# Mutating a nanobody against a bacterial four-helix bundle protein

The target is a bacterial four-helix bundle protein: MEVFKIFEGVSDWCWEAVSKWPRFAQDTLGRHLVTSADSVNANLVEGDGRYSDPDATKFFVIARGSAREARLWIRRAVKRNLVRGDEGERQIEAIHCGARFLNNLISYRRKSKNRNMVKESSATYSTQQHAEADPFAEVMD

The starting nanobody, numbered sequentially along its chain, is: QVQLVESGGGLVQPGRSLRLSCAASGYPFVLRYFAWYRQAPGKQRELVASISILGGTKYADSVKGRFTISRDNGKNTVYLQMNSLKPEDTAVYYCNVDREGYWGQGTQVTVSS

Modelled complex:
Amino acid sequence: MEVFKIFEGVSDWCWEAVSKWPRFAQDTLGRHLVTSADSVNANLVEGDGRYSDPDATKFFVIARGSAREARLWIRRAVKRNLVRGDEGERQIEAIHCGARFLNNLISYRRKSKNRNMVKESSATYSTQQHAEADPFAEVMD
Amino acid sequence: QVQLVESGGGLVQPGRSLRLSCAASGYPFVLRYFAWYRQAPGKQRELVASISILGGTKYADSVKGRFTISRDNGKNTVYLQMNSLKPEDTAVYYCNVDREGYWGQGTQVTVSS
């Protein structure tokens, strides 16, 4: 629930921001930003509808990739003076909060899908004492 | 380790309501799917209702419109609101997480005049 609201807020902000941009920016950067931002929750909903962990995890990974892409386009929008730096940073921090949730969700669901019955490493969900600066840093491109 | 504690069962007359609670401890509550199952004497355990991570719900046809599953992530608790109870709802009700083998002792619901 909370992760969906986080990305819904990012998506709504992106729509509102892009709607005010010059036409050239809307048709180029704006199209990519809105599409990637909206894709996060679209893939979350798809994955949430699956009890099969392998199927659900595929969609959660796609959602995380879309969140990473949206972050790229927000950074470009800031550099191109389409978005104020402080506004862009607030949205990137929201994306990071949502991405940390996605990382935890993906890791949790992968433990449940071990078909070879290989023993998993212990989870650290209950105690996360180290702040993470970039939640996408461990993600394979 | 997941621990599930069911409560709220009892003896009620037909047409009355009960609310079952399942307190969940251990791993992160918000990352889990939850379900209620029930088992009547001499019958197989059957799915009653389920709730997904984002709050999507599913119900057995026999309880649609009468039962409501919900979750409170702040209290790490799953509920089953059971309205318009019928004698055929008499069973032991079990809370389950992630469709895995984690089961409590259950809570008895008896609907009788």
């Amino acid at each position: 629930m909370e992760v969906f609201k986080i990305f819904e807020g990012v998506s709504d902000w992106c729509w509102e921001a892009v709607s005010k941009w010059p036409r050239f920016a809307q048709d180029t950067l704006g199209r990519h930003l809105v599409t990637s931002a909206d894709s996060v929750n679209a893939n979350l909903v798809e994955g949430d509808g699956r009890y099969s962990d392998p199927d659900a995890t595929k969609f959660f990974v796609i959602a995380r990739g879309s969140a990473r892409e949206a972050r790229l386009w927000i950074r470009r929008a800031v550099k191109r003076n389409l978005v104020r730096g402080d506004e862009g940073e607030r949205q990137i921090e929201a994306i990071h909060c949502g991405a940390r949730f996605l990382n935890n969700l993906i890791s949790y669901r992968r433990k449940s899908k071990n078909r070879n019955m290989v023993k998993e490493s212990s989870a650290t969900y209950s105690t996360q004492q180290h702040a993470e600066a970039d939640p996408f840093a461990e993600v394979m491109d | 380790q997941v621990q599930l504690v069911e409560s709220g069962g009892g003896l009620v007359q037909p047409g009355r309501s009960l609310r079952l609670s399942c307190a969940a401890s251990g791993y992160p509550f918000v990352l889990r799917y939850f379900a209620w199952y029930r088992q009547a004497p001499g019958k197989q355990r059957e799915l009653v209702a389920s709730i997904s991570i984002l709050g999507g719900t599913k119900y057995a046809d026999s309880v649609k419109g009468r039962f409501t599953i919900s979750r409170d992530n702040g209290k790490n608790t799953v509920y089953l609101q059971m309205n318009s109870l019928k004698p055929e709802d008499t069973a032991v009700y079990y809370c389950n997480v992630d469709r895995e083998g984690y089961w409590g002792q259950g809570t008895q619901v008896t609907v009788s005049s």

All structures and effects on binding described here are computed estimates that have not been tested by experiment.

## Tyr27Leu and Leu31Tyr

In the binder's CDR1 loop, Leu31 lies against target Phe101, Asn104, Leu105 and Tyr108, and its backbone hydrogen-bonds to Arg109. Binder Tyr27 only grazes the target. What happens if the two exchange side chains?

Affinity is expected to stay about the same, so the starting design remains the running best. The pose shifts and Leu27 makes no lasting contact. Tyr31 still covers target Phe101, Asn104 and Leu105, and hydrogen-bonds to Asn104 and, through its backbone, Tyr51. These new contacts may offset those lost.

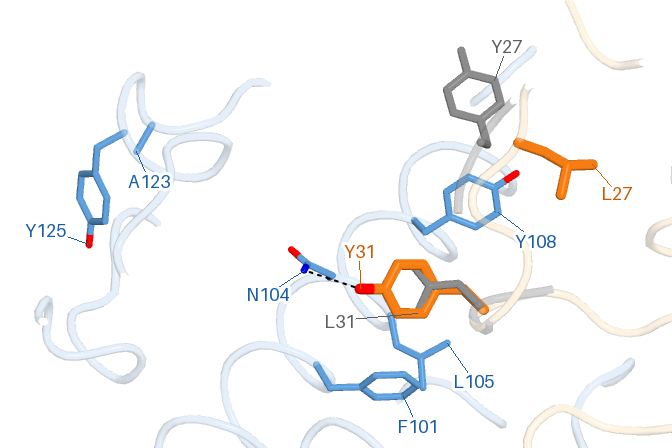
Leu31Tyr and Tyr27Leu, with old side chains in gray, new ones in orange, and target residues including Phe101, Asn104, Leu105 and Tyr108 in blue. These views use one predicted model apiece and draw its polar contacts as dashes; the text follows the consensus of the predictions, so the two can differ.

## Val30Ile, Arg32Gly, Ser52Ala and Asp98Asn

Binder Val30 touches target Phe101, Arg32 rests on target Tyr108, and Ser52 hydrogen-bonds to target Asp48. In CDR3, Asp98 hydrogen-bonds to target Tyr108 and forms a salt bridge with Arg109. How does replacing all four play out?

The combination is expected to reduce affinity, and it yields no reliable pose. Removing a hydroxyl, a negative charge and a long side chain could each contribute.

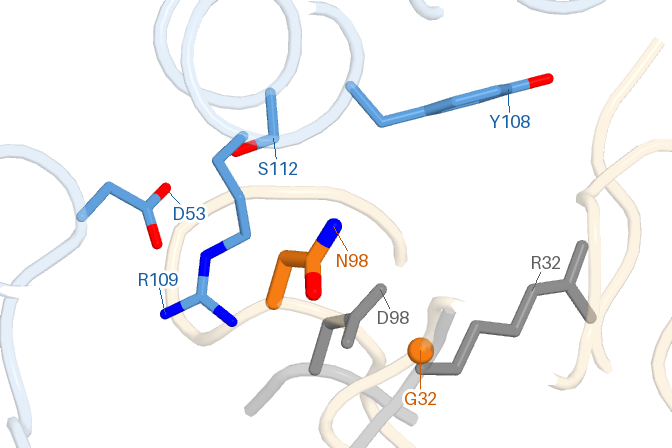
Asp98Asn and Arg32Gly beside target Asp53, Tyr108 and Arg109.

## Leu31Ile and Ile51Val

Binder Leu31 sits on the target helix bearing Phe101 and Leu105, while Ile51 in CDR2 has no stable target contact. Do two conservative mutations matter here?

They are expected to reduce affinity sharply, and the binder cannot be placed with confidence. Isoleucine branches closer to the backbone than leucine and may fit the helix poorly, although Val51 could also act indirectly.

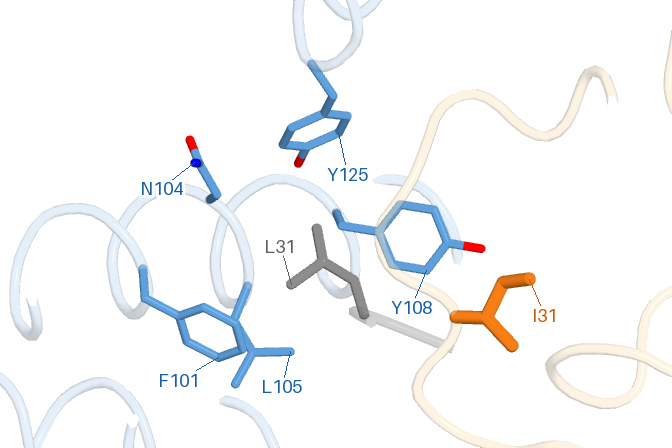
Leu31Ile, overlaid on the earlier pose, with target Phe101, Asn104, Leu105 and Tyr108.

## Leu31Val and Arg99Asn

What if binder Leu31 shrinks to valine on that same helix, while Arg99, which leans on target Tyr51, becomes asparagine?

This pair is expected to reduce affinity. No dependable pose emerges, but valine shares isoleucine's early branch and has less reach, so it may cover the helix less well. The mutation at 99 may share the blame.

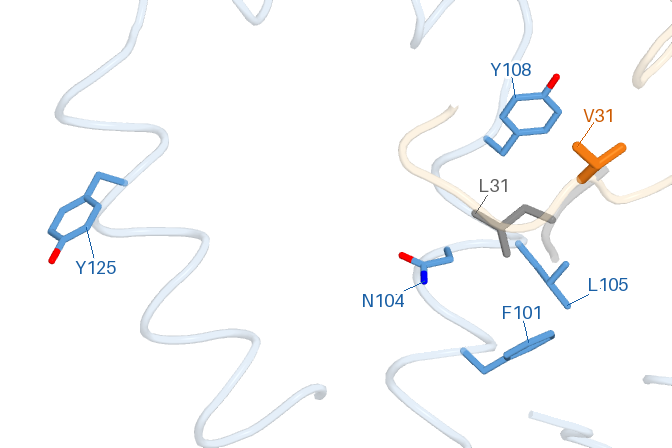
Leu31Val facing target Phe101, Asn104, Leu105 and Tyr108.

## Tyr27Ile and Leu31Ala

Binder Tyr27 brushes target Tyr108 and Tyr125, whereas Leu31 spans the target helix from Phe101 to Tyr108. How do isoleucine and alanine fare in their places?

Reduced affinity is expected, and the binding geometry is uncertain. Since Tyr27 was replaced without an overall cost in the first trial, the likelier cause is that alanine offers too little nonpolar surface at 31.

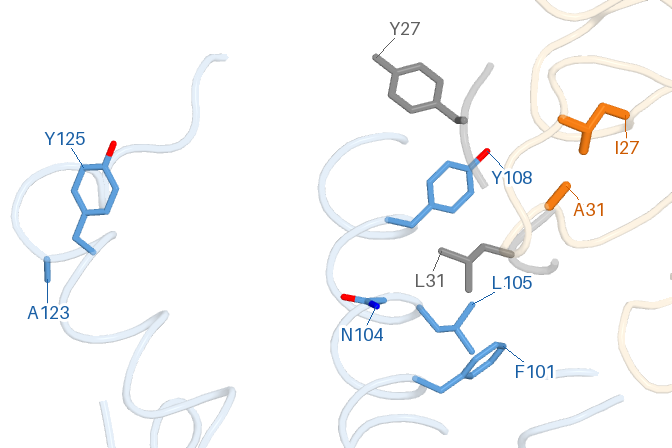
Leu31Ala and Tyr27Ile near target Phe101, Leu105, Tyr108 and Tyr125.

## Val30Ala, Tyr33Arg, Leu54Ile and Gly55Ser

In CDR1, Val30 meets target Phe101 and Tyr33 meets target Arg109. In CDR2, Leu54 nestles among target Met1, Phe4, Leu44, Val45 and Asp48, and Gly55 skims that aspartate. What comes of mutating both loops together?

The set is expected to enhance affinity and becomes the running best. In a shifted pose, Arg33 forms a salt bridge with target Asp53, despite lying near the like-charged Arg109. Ile54 contacts target Phe4, Val45 and Asp48, while Ala30 and Ser55 touch the target only lightly.

Binder Ile53 trades its backbone hydrogen bond to target Asp48 for contact with Leu105, and binder Glu100 gains a hydrogen bond to target Tyr108. The new charge pair and altered seating plausibly help, but no single mutation can be credited.

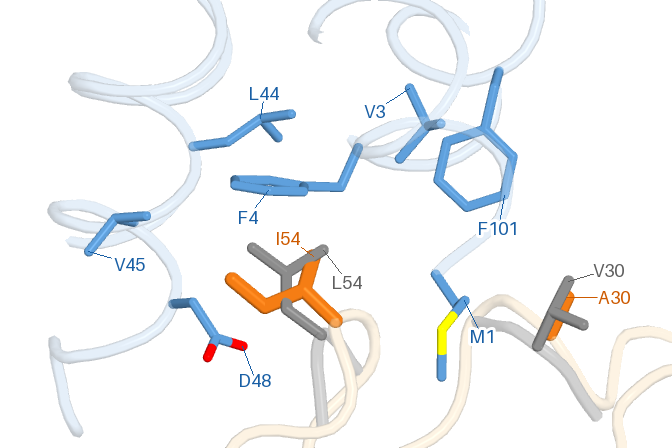
Leu54Ile and Val30Ala with target Phe4, Val45, Asp48 and Phe101.

## Ile53Leu and Arg99Ile

Binder Ile53 now rests on target Leu105, and Arg99 both lies against target Tyr51 and hydrogen-bonds to its backbone. What do leucine and isoleucine do at these sites?

Together they are expected to reduce affinity greatly, leaving no trustworthy pose. An isoleucine side chain cannot supply arginine's hydrogen bond, and the different branching at 53 may disturb the fit against target Leu105.

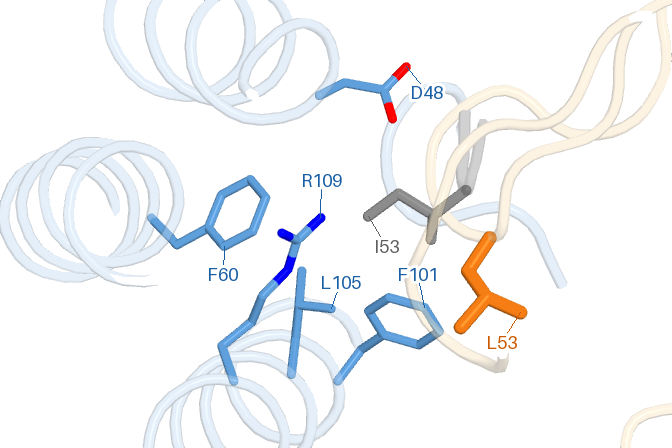
Ile53Leu among target Asp48, Phe60, Phe101, Leu105 and Arg109.

## Arg32Lys, Arg33Gln, Ile54Val and Arg99Ser

The binder's arginines at 32, 33 and 99 engage target Tyr108, Asp53 and Tyr51, respectively, and Ile54 covers target Phe4 and Val45. How does the interface respond to a smaller residue at each?

A large reduction in affinity is expected, with the pose unresolved. Glutamine cannot keep the salt bridge and valine offers less surface, so several losses may add up.

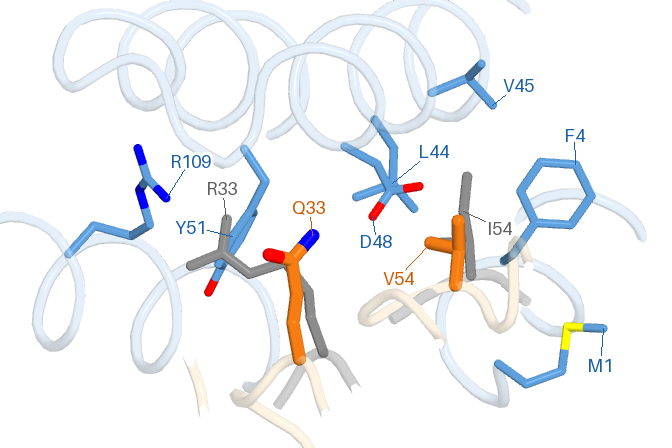
Ile54Val and Arg33Gln with target Phe4, Val45, Asp48, Tyr51 and Arg109.

## Ile54Lys and Glu100Leu

Binder Ile54 touches target Phe4, Val45 and the acidic Asp48, while Glu100 hydrogen-bonds to target Tyr108. What if the first gains a charge and the second loses one?

These mutations are expected to reduce affinity steeply, and no convincing complex is predicted. Lysine might pair with target Asp48, but burying its charge beside nonpolar residues is probably costly. Leucine also gives up the glutamate's hydrogen bond.

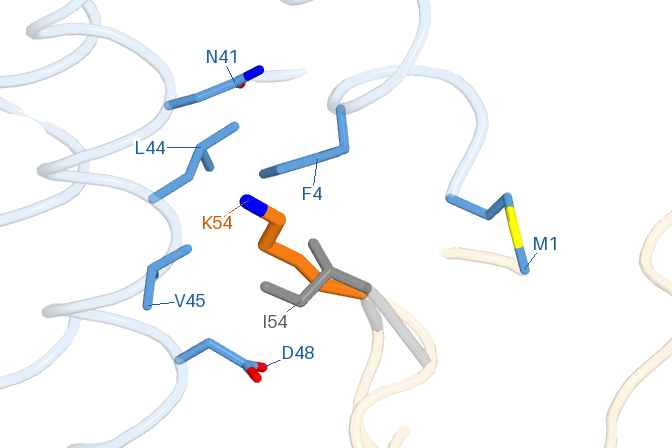
Ile54Lys, superimposed on the earlier pose, near target Phe4, Leu44, Val45 and Asp48.

## Arg32Ala and Arg99Gly

Binder Arg32 and Arg99 lie against and hydrogen-bond to target Tyr108 and Tyr51, respectively. What follows from cutting both back?

Affinity is expected to change little, and the running best is kept. Neither new residue holds a contact, and the pose shifts, breaking the Arg33 salt bridge and the Glu100 hydrogen bond. However, binder Tyr27 now hydrogen-bonds to target Tyr108, while binder Arg33 and the Leu31 backbone engage target Tyr51. Other residues thus appear able to take over both tyrosines, so arginine loss alone may not explain the earlier setbacks.

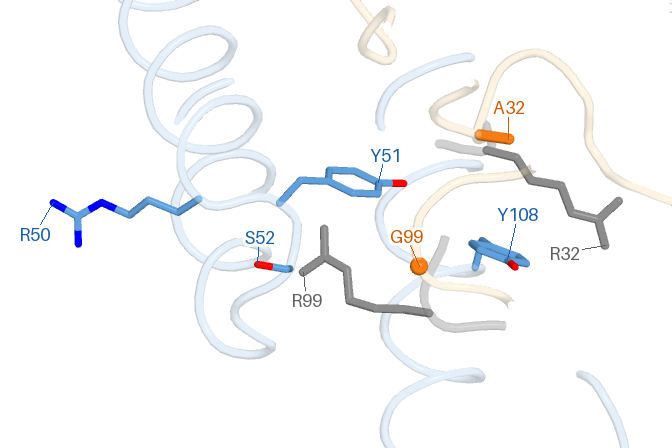
Arg99Gly and Arg32Ala beside target Arg50, Tyr51, Ser52 and Tyr108.

## Leu31Ile and Glu100Val

Binder Leu31 contacts target Phe101, Asn104, Leu105 and Tyr108, and Glu100 hydrogen-bonds to that same tyrosine. How do side chains branched next to the backbone serve here?

The expected result is much reduced affinity, without a reliable pose. Leu31Ile has now fared badly alongside two different mutations, which suggests that shape matters at 31, though neither trial isolates it.

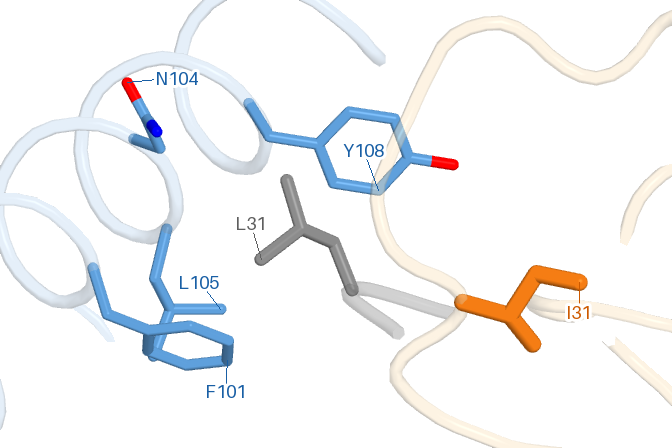
Leu31Ile, placed on the earlier pose, against target Phe101, Asn104, Leu105 and Tyr108.

## Arg32Tyr and Ile54Met

Binder Arg32 hydrogen-bonds to target Tyr108, and Ile54 sits on target Phe4, Val45 and Asp48. What would an aromatic ring and a flexible methionine change?

They are expected to reduce affinity markedly. With the pose uncertain, contacts cannot explain why. Methionine may match the patch less well than compact isoleucine, or the ring at 32 may crowd its neighbors.

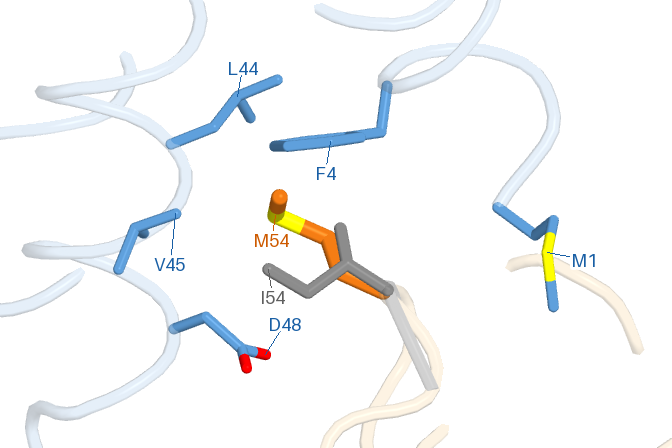
Ile54Met, overlaid on the earlier pose, with target Phe4, Leu44, Val45 and Asp48.

## Leu31Ser, Ile53Met, Ile54Leu and Ser55Thr

Binder Leu31 and Ile53 share target Leu105, Ile54 covers target Phe4 and Val45, and Ser55 just reaches target Met1. Where does mutating all four lead?

This variant is expected to reduce affinity severely and has no well-defined pose. A small polar serine on the largely nonpolar helix face is a likely cause, though the CDR2 mutations may add to it.

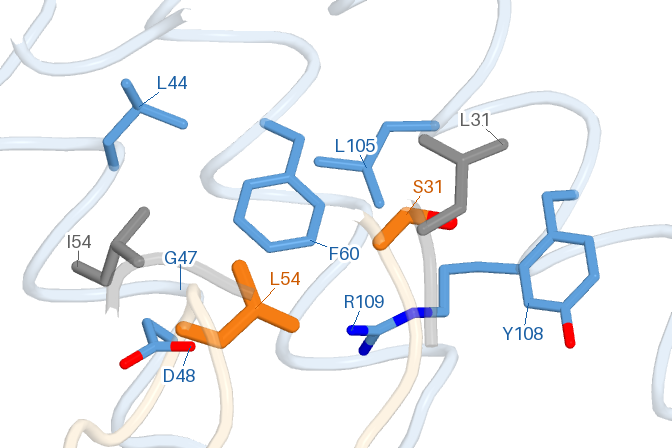
Ile54Leu and Leu31Ser, set on the earlier pose, near target Leu44, Asp48, Leu105 and Tyr108.

## Ser52Thr and Gly56Arg

In CDR2, Ser52 hydrogen-bonds to target Asp48, and Gly56 has no lasting target contact. What is the effect of enlarging both?

The pair is expected to enhance affinity and is carried forward. Thr52 keeps the hydrogen bond and also presses against target Asp48. Arg56 only brushes target Val45 and Asp48, while binder Glu100 gains a salt bridge with target Arg115. A snugger fit and a positive charge near the aspartate may both help.

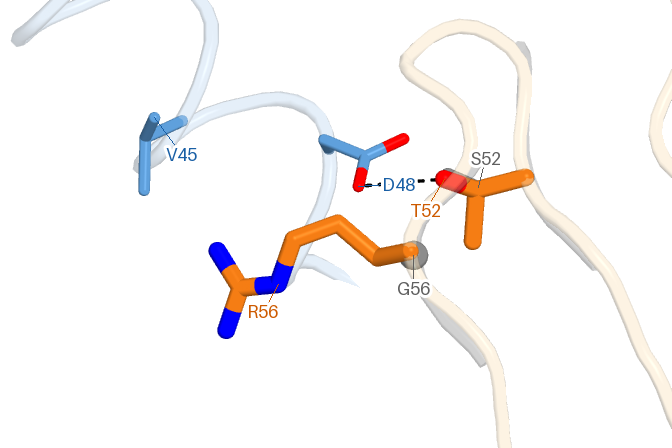
Ser52Thr and Gly56Arg beside target Val45 and Asp48.

## Arg32Leu and Asp98Glu

Binder Arg32 lies on target Tyr108 and hydrogen-bonds to it, whereas Asp98 no longer makes a stable target contact. How do a nonpolar residue and a longer acid compare?

Enhanced affinity is expected, making this the running best. Leu32 stays against target Tyr108 without the hydrogen bond, and Glu98 holds no contact. As the pose shifts, binder Arg99 gains a salt bridge with target Asp53, while Pro28 leaves target Tyr108 and Glu100 loses its bridge to target Arg115. The benefit may come from nonpolar contact with the ring or from the new seating.

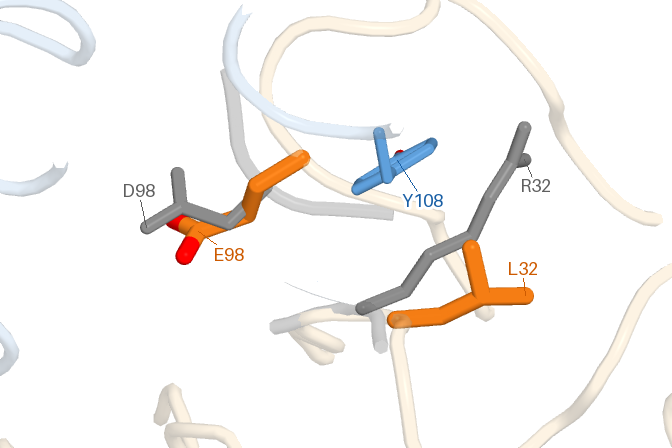
Arg32Leu and Asp98Glu with target Tyr108.

## Leu32Gly, Thr52Ser, Ser55Gly and Arg56Gly

In the running best, Leu32 touches target Tyr108, Thr52 holds target Asp48, and Ser55 hydrogen-bonds to target Glu2. Arg56 now forms a salt bridge with target Asp48 and a hydrogen bond to the Val45 backbone. What if all four are trimmed?

Doing so is expected to reduce affinity substantially. Binder Ser52 keeps its bond to target Asp48, but the glycines make little or no contact, and the shifted pose loses the Arg99 salt bridge. Missing side chains and more flexible loops probably both contribute.

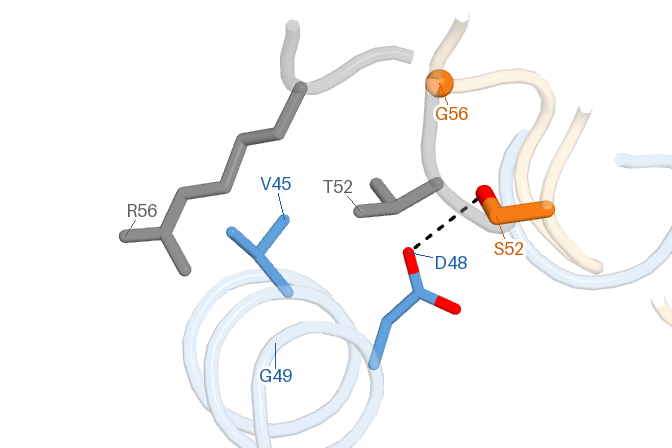
Thr52Ser and Arg56Gly near target Val45, Asp48 and Gly49.

## Ala30Val, Ile54Leu, Arg56Gly and Glu100Gly

Binder Ala30 touches target Phe101, Ile54 and Arg56 meet target Val45 and Asp48, and Glu100 bonds to target Tyr108. What happens when the first three revert and the fourth becomes glycine?

Affinity is expected to be far lower, and the binder finds no clear placement. The glycines remove polar side chains from two separate parts of the interface, a plausible cause.

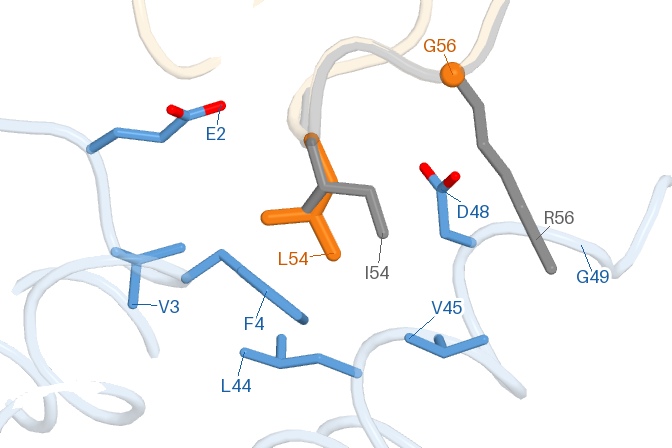
Ile54Leu and Arg56Gly, mapped onto the earlier pose, with target Phe4, Leu44, Val45 and Asp48.

## Leu31Arg and Glu100Ile

Binder Leu31 still covers target Phe101, Asn104, Leu105 and Tyr108, with Glu100 bonded to the tyrosine. How do arginine and isoleucine suit these positions?

They are expected to reduce affinity strongly, and no credible pose results. Arginine would bring a charge onto a mostly nonpolar surface, while isoleucine cannot accept the tyrosine's hydrogen bond, so either may be responsible.

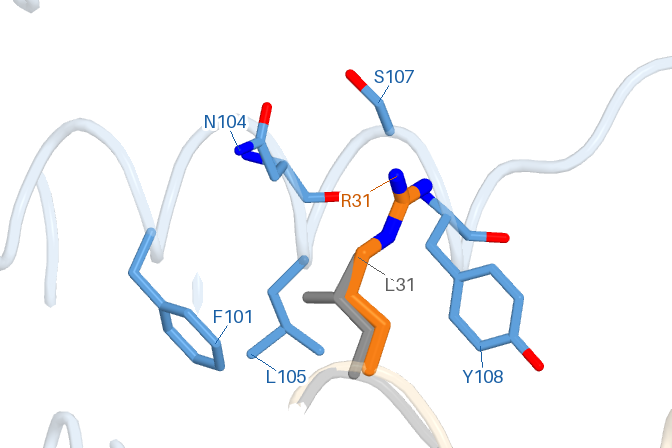
Leu31Arg, superimposed on the earlier pose, facing target Phe101, Asn104, Leu105 and Tyr108.

## What the predictions favor

The best design overall carries Val30Ala, Arg32Leu, Tyr33Arg, Ser52Thr, Leu54Ile, Gly55Ser, Gly56Arg and Asp98Glu. Its interface is modeled with confidence, and the mutations together are expected to enhance affinity greatly over the start.

Its sequence is: QVQLVESGGGLVQPGRSLRLSCAASGYPFALLRFAWYRQAPGKQRELVASITIISRTKYADSVKGRFTISRDNGKNTVYLQMNSLKPEDTAVYYCNVEREGYWGQGTQVTVSS

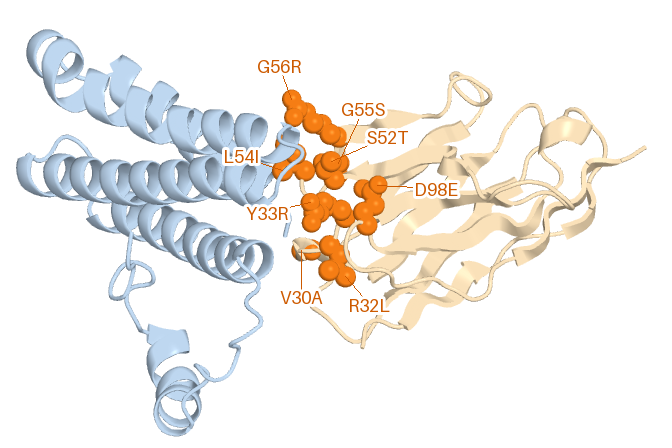
The whole final complex, with the target in pale blue, the binder in pale orange, and side chains that differ from the start as orange spheres.

Because every trial combines mutations, preferences at single positions are inferences. The predictions favor leucine at binder position 31, against target Phe101, Asn104, Leu105 and Tyr108, although tyrosine appears tolerated. Binder Ala30, Leu32 and Ile53 extend this nonpolar contact, and Ile54 covers a second patch at target Phe4 and Val45.

Around these patches, the predictions favor polar partners for the target's acids and tyrosines. Binder Thr52 and Arg56 hold target Asp48, Ser55 meets target Glu2, and Arg33 and Arg99 pair with target Asp53. Arg99 also engages target Tyr51, and Glu100 hydrogen-bonds to target Tyr108.

The predictions disfavor designs with small, charged or early-branching residues at 31, replacements for the isoleucines at 53 and 54, nonpolar residues or glycine at 100, or a return to glycine at 56.